Editing a nanobody against TusB

The surface this nanobody covers on TusB, a sulfurtransferase complex subunit from Halomonas, is a patch of helices and loops, partly hydrophobic and partly polar.

Target sequence: MILHILNRAPASGPVASQALMAMKDEDTLLLIEDAVLAIMFPDWEGWQQLEGRIYLLEEDVRARGLENAVNHDACCCINVDAFVDLTERATQSVSWF

Starting nanobody: QVQLQESGGGLVQAGGSLRLSCAASGSNISNQPNGWYRQAPGKLRELVAAIQGGDSTYYADSVKGRFTISRDNAKNTVYLQMNSLKAEDTAVYYCNALEREGPRPKFYWGQGTQVTVSS

A model of the two together, with the target as the first chain:
């Protein structure tokens, strides 16, 4: 399992699409910083392609006032401790900045 | 039920300005995330600007410095000020509001307002 980490919104250029193209079926995606704005894109292909293999860093969600927009059927908010645990369980982490 | 009415679109010359309004009824949009989106013919709907629950703002790179999102909580209305308009800004503009009914937010959309920028 590879952990992919993204910090750019889907609308901010090609980086989100590049991450989706590189992900395999067992991989997970963590959204941090401005990437949490994907919540404002309900039609973003990542929601269906990943089928709930998406995590959001909860402090970035709270900092942007996005708690009410989170689709809890499609993703999971995690704190920093859970993020560290996820990186320790992953074979490799890849950053898409 | 939440209803959204966009207004303020129209025909404008390149370099001109328009202000779009999105009036909400049936729900209080204060302190909620709201967005302005646009869809040109043959293209996917894109997020142009958002105002977040803490009044922080986001802008797509293509509109930074030219567009300003704001809201008036007393009028339950979100605005998009569009300056220095270009032909590529031609699109139908939509606003959204959200309502949470359990684990999934529901996004409500207006019918849109056409913006046409001519040279």
């Amino acid at each position: 399992m590879i952990l992919h980490i993204l910090n750019r919104a889907p609308a901010s250029g090609p980086v989100a699409s590049q991450a989706l193209m590189a992900m395999k079926d067992e991989d997970t995606l963590l959204l941090i910083e401005d990437a949490v704005l994907a919540i404002m894109f309900p039609d973003w292909e990542g929601w269906q392609q990943l089928e709930g293999r998406i995590y959001l860093l909860e402090e970035d969600v709270r900092a942007r006032g996005l708690e009410n927009a989170v689709n809890h059927d499609a993703c999971c908010c995690i704190n920093v401790d859970a993020f560290v645990d996820l990186t320790e369980r992953a074979t490799q982490s890849v950053s898409w900045f | 039920q939440v209803q959204l009415q966009e207004s303020g679109g129209g025909l404008v010359q390149a370099g001109g300005s328009l202000r779009l309004s999105c009036a909400a009824s049936g729900s209080n949009i204060s302190n909620q995330p709201n967005g302005w989106y646009r869809q040109a013919p043959g293209k996917l709907r894109e997020l142009v600007a958002a105002i977040q629950g803490g009044d922080s703002t986001y802008y797509a790179d293509s509109v930074k410095g030219r567009f300003t999102i704001s809201r008036d909580n007393a009028k339950n209305t979100v605005y998009l000020q569009m300056n220095s308009l270009k032909a590529e800004d031609t699109a139908v503009y939509y606003c959204n509001a959200l309502e949470r009914e359990g684990p999934r937010p529901k996004f409500y959309w207006g019918q849109g307002t056409q913006v046409t920028v001519s040279s």

All structures here are computed, and each effect comes from a model's assessment of the interface, not from measurement. Numbering is sequential along each chain, not by an antibody scheme.

The nanobody starts with all three binding loops (CDR1, CDR2 and CDR3) on the target, while framework Tyr37 hydrogen-bonds to the target's Met40 backbone. Each round edits the running best, and edits carry forward only if predicted binding improves.

1. Q: What does Gly35→Trp + Gly53→Asn do? A: Computed binding drops sharply, and the model cannot place the binder reliably. Gly35 in CDR1 grazes the target's Met40, and Gly53 in CDR2 its Arg64 and Gly65. Glycine has no side chain, so the replacements, especially tryptophan, may lack room.

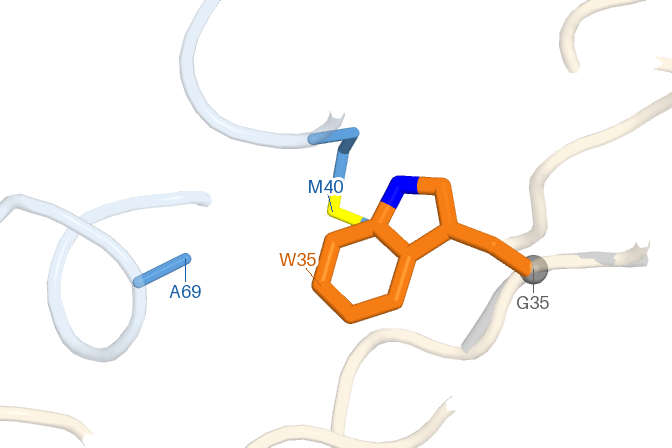
Gly35→Trp overlaid on the earlier pose near target Met40 and Ala69, with the old side chain gray, the new orange and target residues blue. In every panel, a dashed line is a polar contact in that particular model; a bond that most other predictions lack is treated as absent in the text.

2. Q: How does Pro33→Arg + Arg100→Tyr + Phe107→Tyr fare? A: It is a much poorer predicted binder, with no dependable placement. In the running best, CDR1's Pro33 rests against target Met40 and Leu66. In CDR3, Arg100 hydrogen-bonds to the target backbone at Asn68 and Val70, and Phe107 meets target Met40 and Pro42. Any of these disturbances could be responsible.

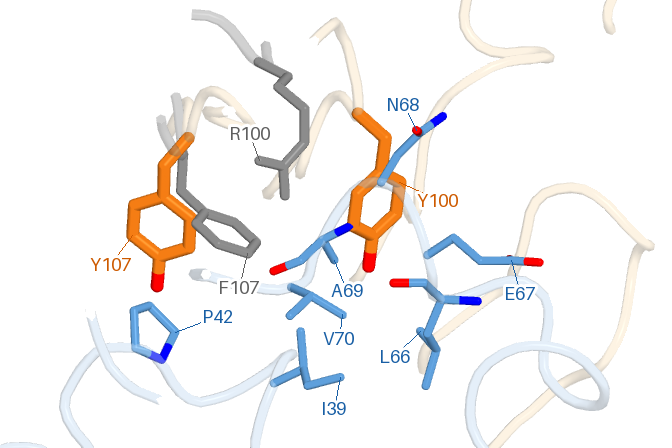
Arg100→Tyr and Phe107→Tyr overlaid on the earlier pose, with target Ile39, Pro42 and Leu66 through Val70.

3. Q: What about Tyr58→Arg + Leu98→Tyr + Pro103→Val? A: These are predicted to impair binding severely, leaving the pose uncertain. CDR2's Tyr58 normally hydrogen-bonds to target Ser12 and leans on target Leu37. In CDR3, Leu98 covers target Ala69, while Pro103 makes a backbone hydrogen bond with target His72. Arginine and tyrosine may both fit their nonpolar neighbours badly.

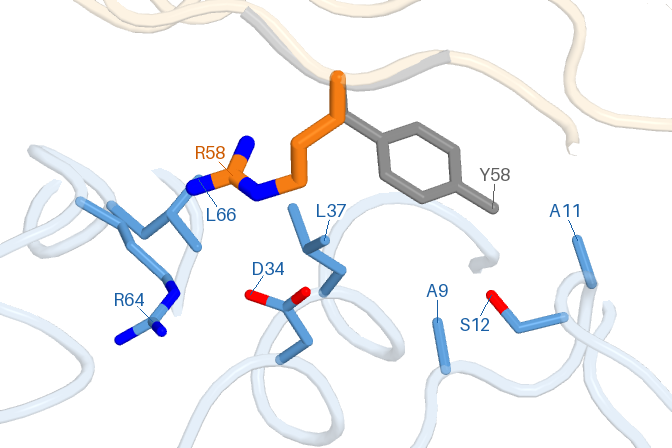
Tyr58→Arg overlaid on the earlier pose near target Ser12, Leu37 and Arg64.

4. Q: What follows from Gln32→Asn + Arg104→Tyr + Phe107→Ile? A: Computed binding goes far down, and no trustworthy pose emerges. CDR1's Gln32 only brushes target Asn68, but CDR3's Arg104 forms a salt bridge with target Asp73, which neutral tyrosine cannot replace. Isoleucine also removes the flat ring beside target Pro42.

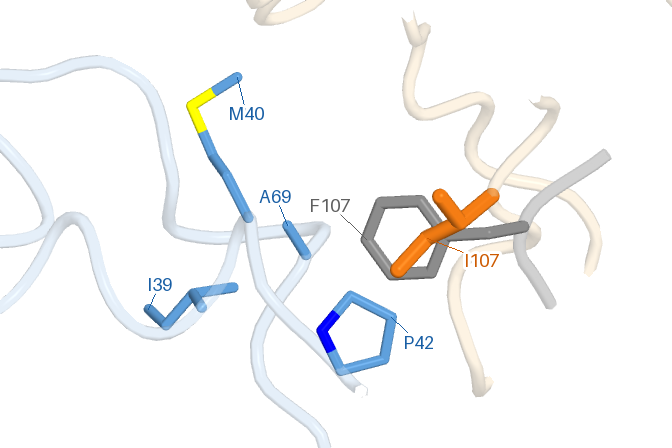
Phe107→Ile with target Ile39, Met40, Pro42 and Ala69.

5. Q: What happens with Gly35→Asn + Leu98→Val? A: Predicted binding suffers heavily, and the binder's position is unresolved. Asparagine adds polar bulk near the target's hydrophobic Met40, while the shorter valine may not reach target Ala69.

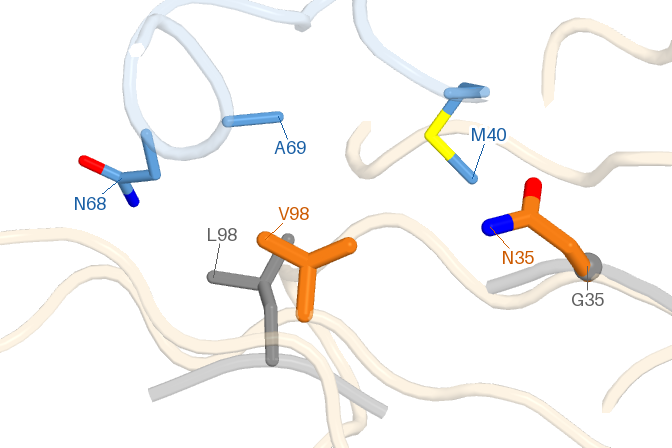
Leu98→Val and Gly35→Asn overlaid on the earlier pose near target Met40, Asn68 and Ala69.

6. Q: And with Pro33→Val + Leu98→Thr? A: This is a far poorer predicted binder, lacking a credible pose. Valine keeps position 33 nonpolar but gives up proline's backbone constraint. Threonine offers target Ala69 a shorter, more polar partner than leucine.

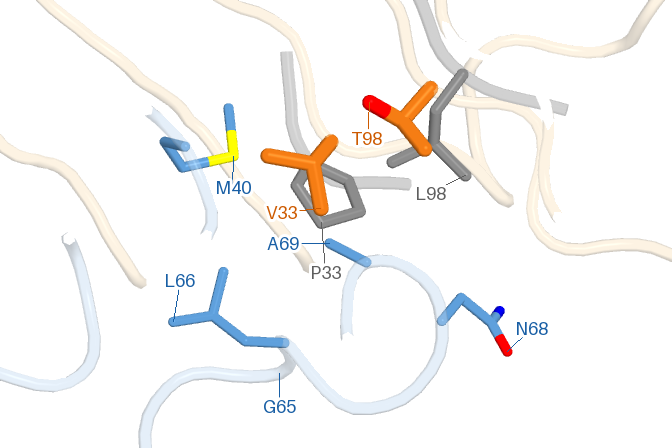
Pro33→Val and Leu98→Thr overlaid on the earlier pose near target Met40, Leu66 and Ala69.

7. Q: Where does Gly53→Asp + Tyr58→Phe lead? A: Computed binding is essentially unchanged, so neither edit is kept. Phe58 loses the hydrogen bond to target Ser12 but lies against target Ala9, Ala11 and Leu37, suggesting that the ring matters more than its hydroxyl. Asp53 finds no lasting partner, and framework Leu47 loses contact with target Phe41.

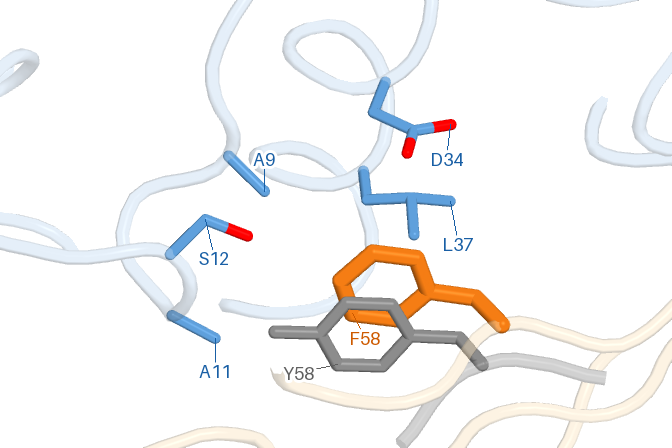
Tyr58→Phe with target Ala9, Ala11, Ser12, Asp34 and Leu37.

8. Q: What comes of Pro103→Leu + Arg104→Asp + Phe107→Tyr? A: Computed binding goes down. Leu103 loses proline's contacts with target His72 and Asp73, and Asp104 puts a negative charge beside that same aspartate, probably turning attraction into repulsion. There are gains, though not enough: Tyr107 hydrogen-bonds to the target's Ile39 backbone while touching its Pro42, and binder Gln52 reaches target Leu37.

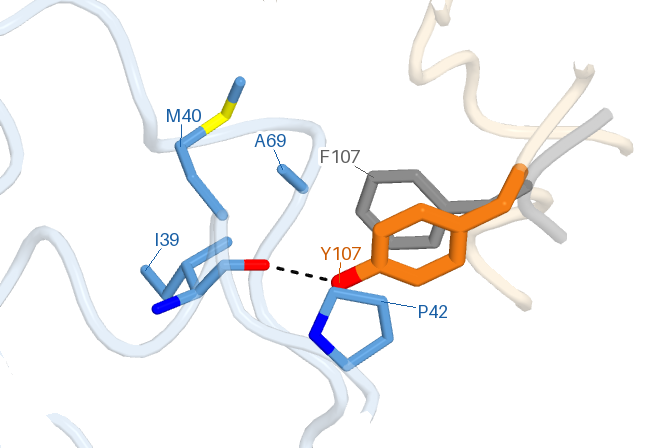
Phe107→Tyr with target Ile39, Met40, Pro42 and Ala69.

9. Q: How does Pro33→Phe + Pro103→Thr compare? A: It is predicted to impair binding greatly, and the model settles on no reliable arrangement. Removing both prolines may loosen the loops that meet target Met40 and His72.

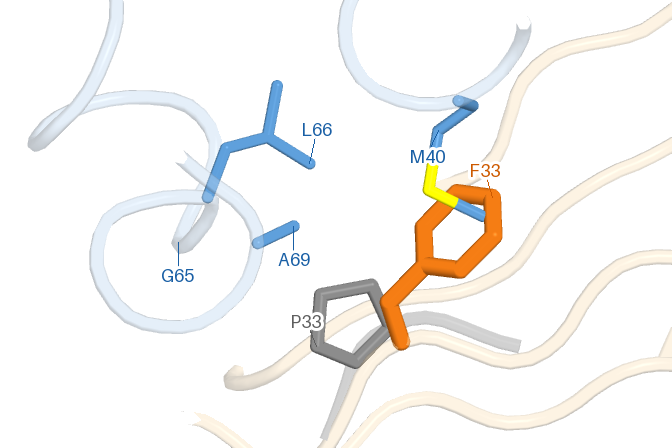
Pro33→Phe overlaid on the earlier pose near target Met40, Gly65, Leu66 and Ala69.

10. Q: What does Pro33→Lys + Leu98→Val bring? A: Computed binding falls steeply, with the pose in doubt. Lysine brings charge toward the target's nonpolar Met40 and Leu66, and valine again shortens the side chain facing its Ala69.

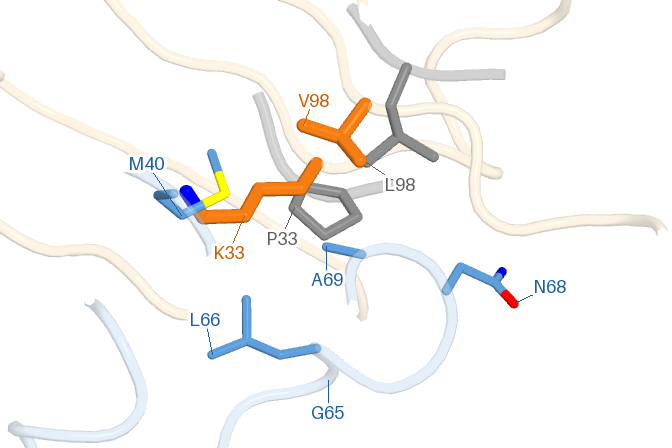
Pro33→Lys and Leu98→Val overlaid on the earlier pose near target Met40, Leu66 and Ala69.

11. Q: What about Pro33→Asn + Gly53→Glu? A: The result is a much poorer predicted binder that cannot be confidently positioned. Since an acidic residue at 53 was tolerated in round 7, suspicion leans toward losing proline against target Met40 and Leu66.

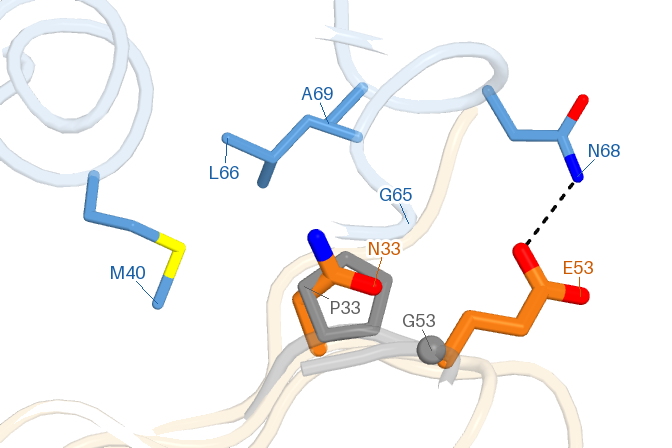
Pro33→Asn and Gly53→Glu with target Met40, Gly65, Leu66, Asn68 and Ala69.

12. Q: How does Gly35→Arg + Gly53→Asp + Gly54→Asp fare? A: Predicted binding deteriorates badly, and no convincing pose appears. With Asp53 tolerated earlier, likelier causes are arginine crowding target Met40 or the loss of CDR2's flexible Gly54, which skims target Gly65.

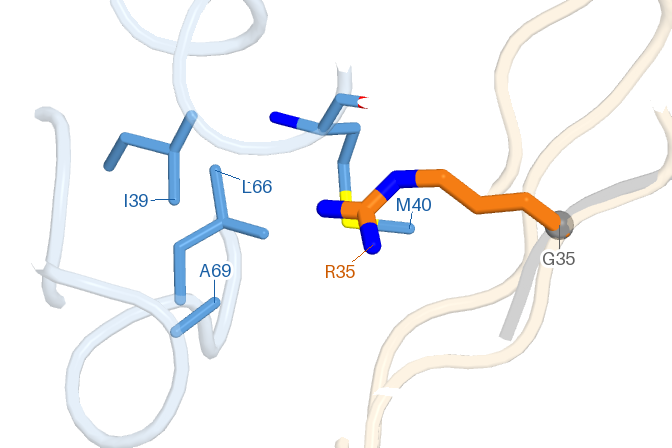
Gly35→Arg overlaid on the earlier pose near target Ile39, Met40, Leu66 and Ala69.

13. Q: What follows from Pro33→Gly + Arg104→Ser? A: Computed binding goes down a long way, leaving the placement unreliable. Glycine offers no side chain to target Met40 and Leu66, and serine cannot form a salt bridge with target Asp73.

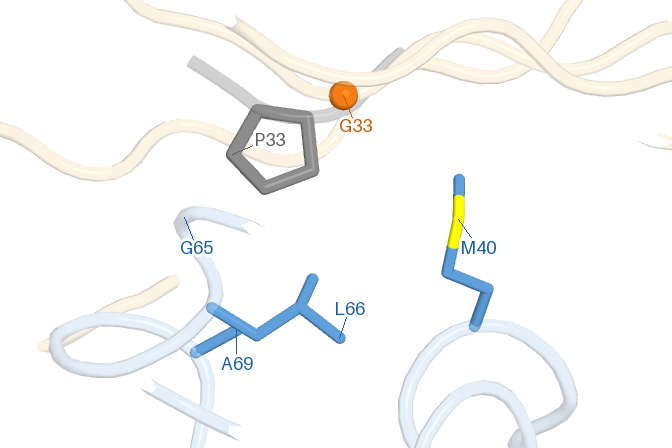
Pro33→Gly with target Met40, Gly65, Leu66 and Ala69.

14. Q: And from Tyr58→Lys + Arg100→Thr? A: The pair is predicted to impair binding strongly, with no secure pose. Lysine removes the ring over target Leu37, and threonine is probably too short to reach the target backbone at Asn68 and Val70.

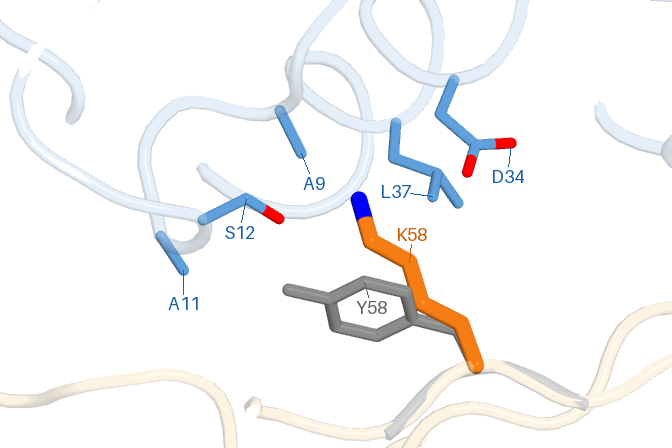
Tyr58→Lys overlaid on the earlier pose near target Ala9, Ser12 and Leu37.

15. Q: What does Gln52→Leu + Ser56→Pro, both in CDR2, do? A: Computed binding goes up, and this becomes the running best. Gln52 rested on target Arg64; Leu52 keeps that contact and adds target Leu37, a natural hydrophobic partner. Ser56 had no stable contact, whereas Pro56 brushes target Ala63 and Arg64 and may stiffen the loop. Elsewhere, framework Arg45 gains a salt bridge with target Asp43, and Arg104 leaves target Asn71. The edits' separate shares are unknown.

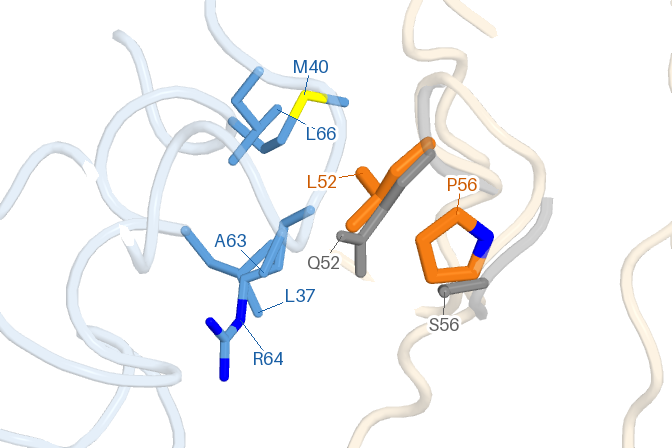
Gln52→Leu and Ser56→Pro with target Leu37, Met40, Ala63, Arg64 and Leu66.

16. Q: What comes of Asn34→Val + Glu99→Ile + Phe107→His? A: This is a better predicted binder, and all three edits carry forward. Phe107 by now only grazes target Ile39 and Met40, whereas His107 hydrogen-bonds to that Ile39's backbone and rests on target Pro42. Leu52 also gains target Met40. A polar ring seems suited to this spot, although Tyr107 made similar contacts in round 8's decline. Val34 in CDR1 still only brushes target Met40 and Ile99 in CDR3 stays clear, so contacts do not explain any contribution from them.

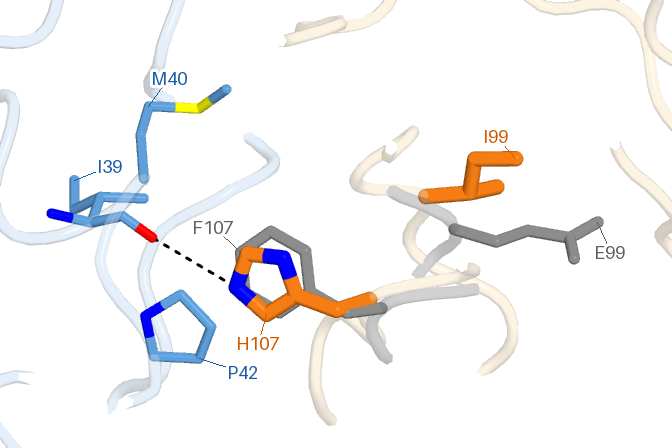
Phe107→His and Glu99→Ile with target Ile39, Met40 and Pro42.

17. Q: How does Leu52→Glu + His107→Ile compare? A: Computed binding plunges, and the pose becomes uncertain. Glutamate could pair with target Arg64, but it also puts charge where leucine meets target Leu37 and Met40. Isoleucine's side chain cannot reproduce histidine's hydrogen bond.

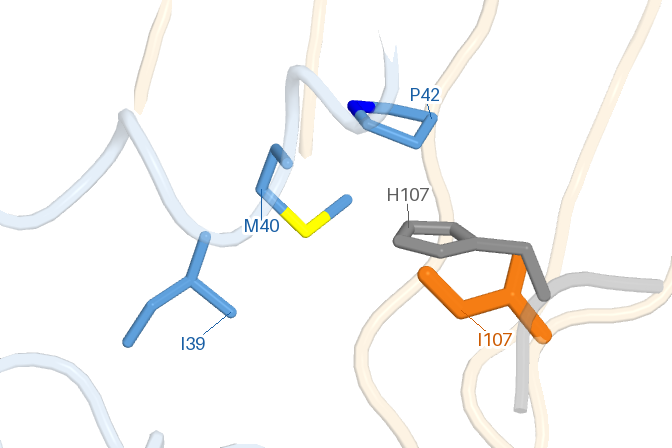
His107→Ile overlaid on the earlier pose near target Ile39, Met40 and Pro42.

18. Q: What happens with Tyr58→Phe + Arg104→Ser + Pro105→Met? A: It is a far poorer predicted binder, with no reliable placement. Phe58 was tolerated in round 7, which points toward CDR3. Serine forfeits the salt bridge to target Asp73, and methionine replaces a proline nestled against target Ala69, Val70 and Asn71.

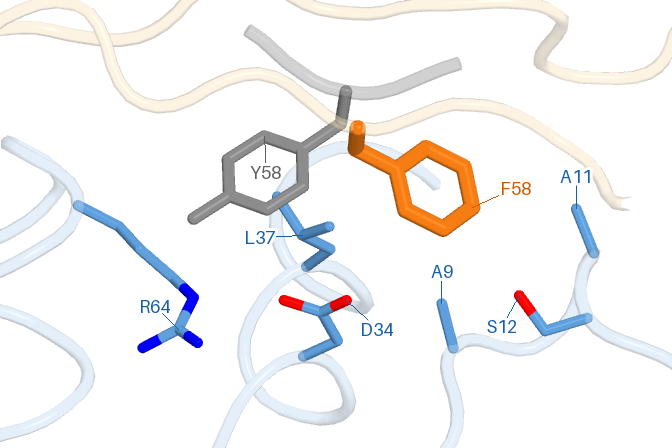
Tyr58→Phe with target Ala9, Ala11, Ser12, Asp34, Leu37 and Arg64.

19. Q: Where does Gly53→Ser + Arg104→Lys lead? A: The pair is predicted to improve binding and is kept. Where glycine made only glancing contact, Ser53 sits against target Gly65 and forms a backbone-to-backbone hydrogen bond with it, perhaps because the loop settles differently. Leu52 adds target Leu66, and Lys104 preserves the salt bridge with target Asp73. Neither edit can be credited alone.

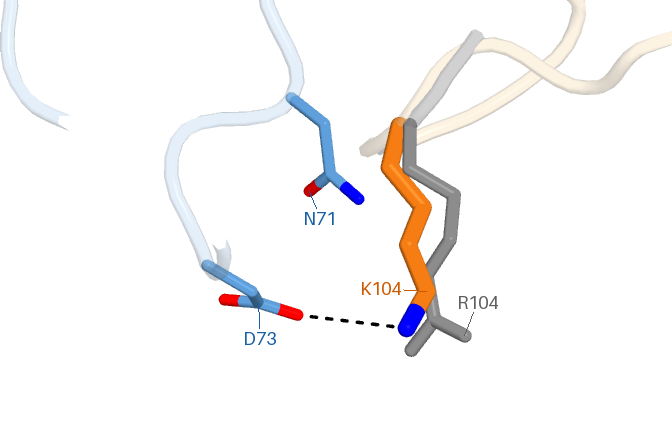
Arg104→Lys with target Asn71 and Asp73.

The overall best design combines the edits of rounds 15, 16 and 19. It is a far better predicted binder than the start, with a confidently modelled interface.

Final nanobody: QVQLQESGGGLVQAGGSLRLSCAASGSNISNQPVGWYRQAPGKLRELVAAILSGDPTYYADSVKGRFTISRDNAKNTVYLQMNSLKAEDTAVYYCNALIREGPKPKHYWGQGTQVTVSS

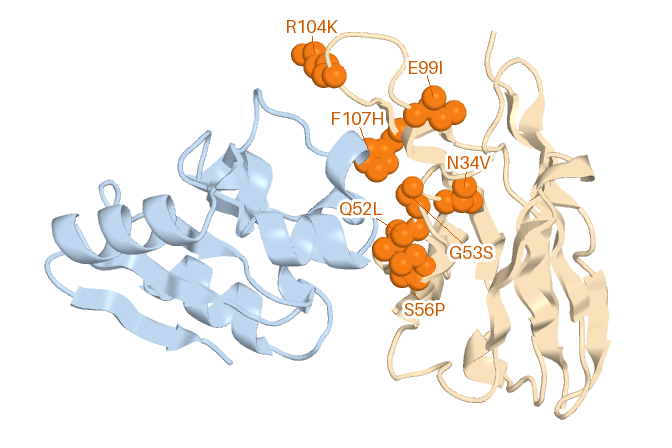
The final complex, with the target pale blue, the binder pale orange and side chains that differ from the start as orange spheres.

What does this target want? The predictions favor nonpolar cover for its Leu37, Met40, Leu66 and Ala69, supplied by the binder's Pro33, Leu52, Leu98, Pro105 and an aromatic ring at 58. They favor a ring beside target Pro42, where His107 and framework Trp109 end up, although histidine's hydrogen bond is not evident in the final model. Binder Pro56 covers target Arg64, and Leu47 meets target Phe41. Positive binder side chains at 45 and 104 suit target Asp43 and Asp73, while Tyr37, Ser53 and Arg100 hydrogen-bond to the target's backbone.

The predictions disfavor replacing the binder's Pro33, Gly35, Leu98 or Arg100, putting charge at 52 or 58, placing isoleucine at 107, and losing the positive charge at 104. Because every edit came with others, these are patterns across rounds, not isolated effects.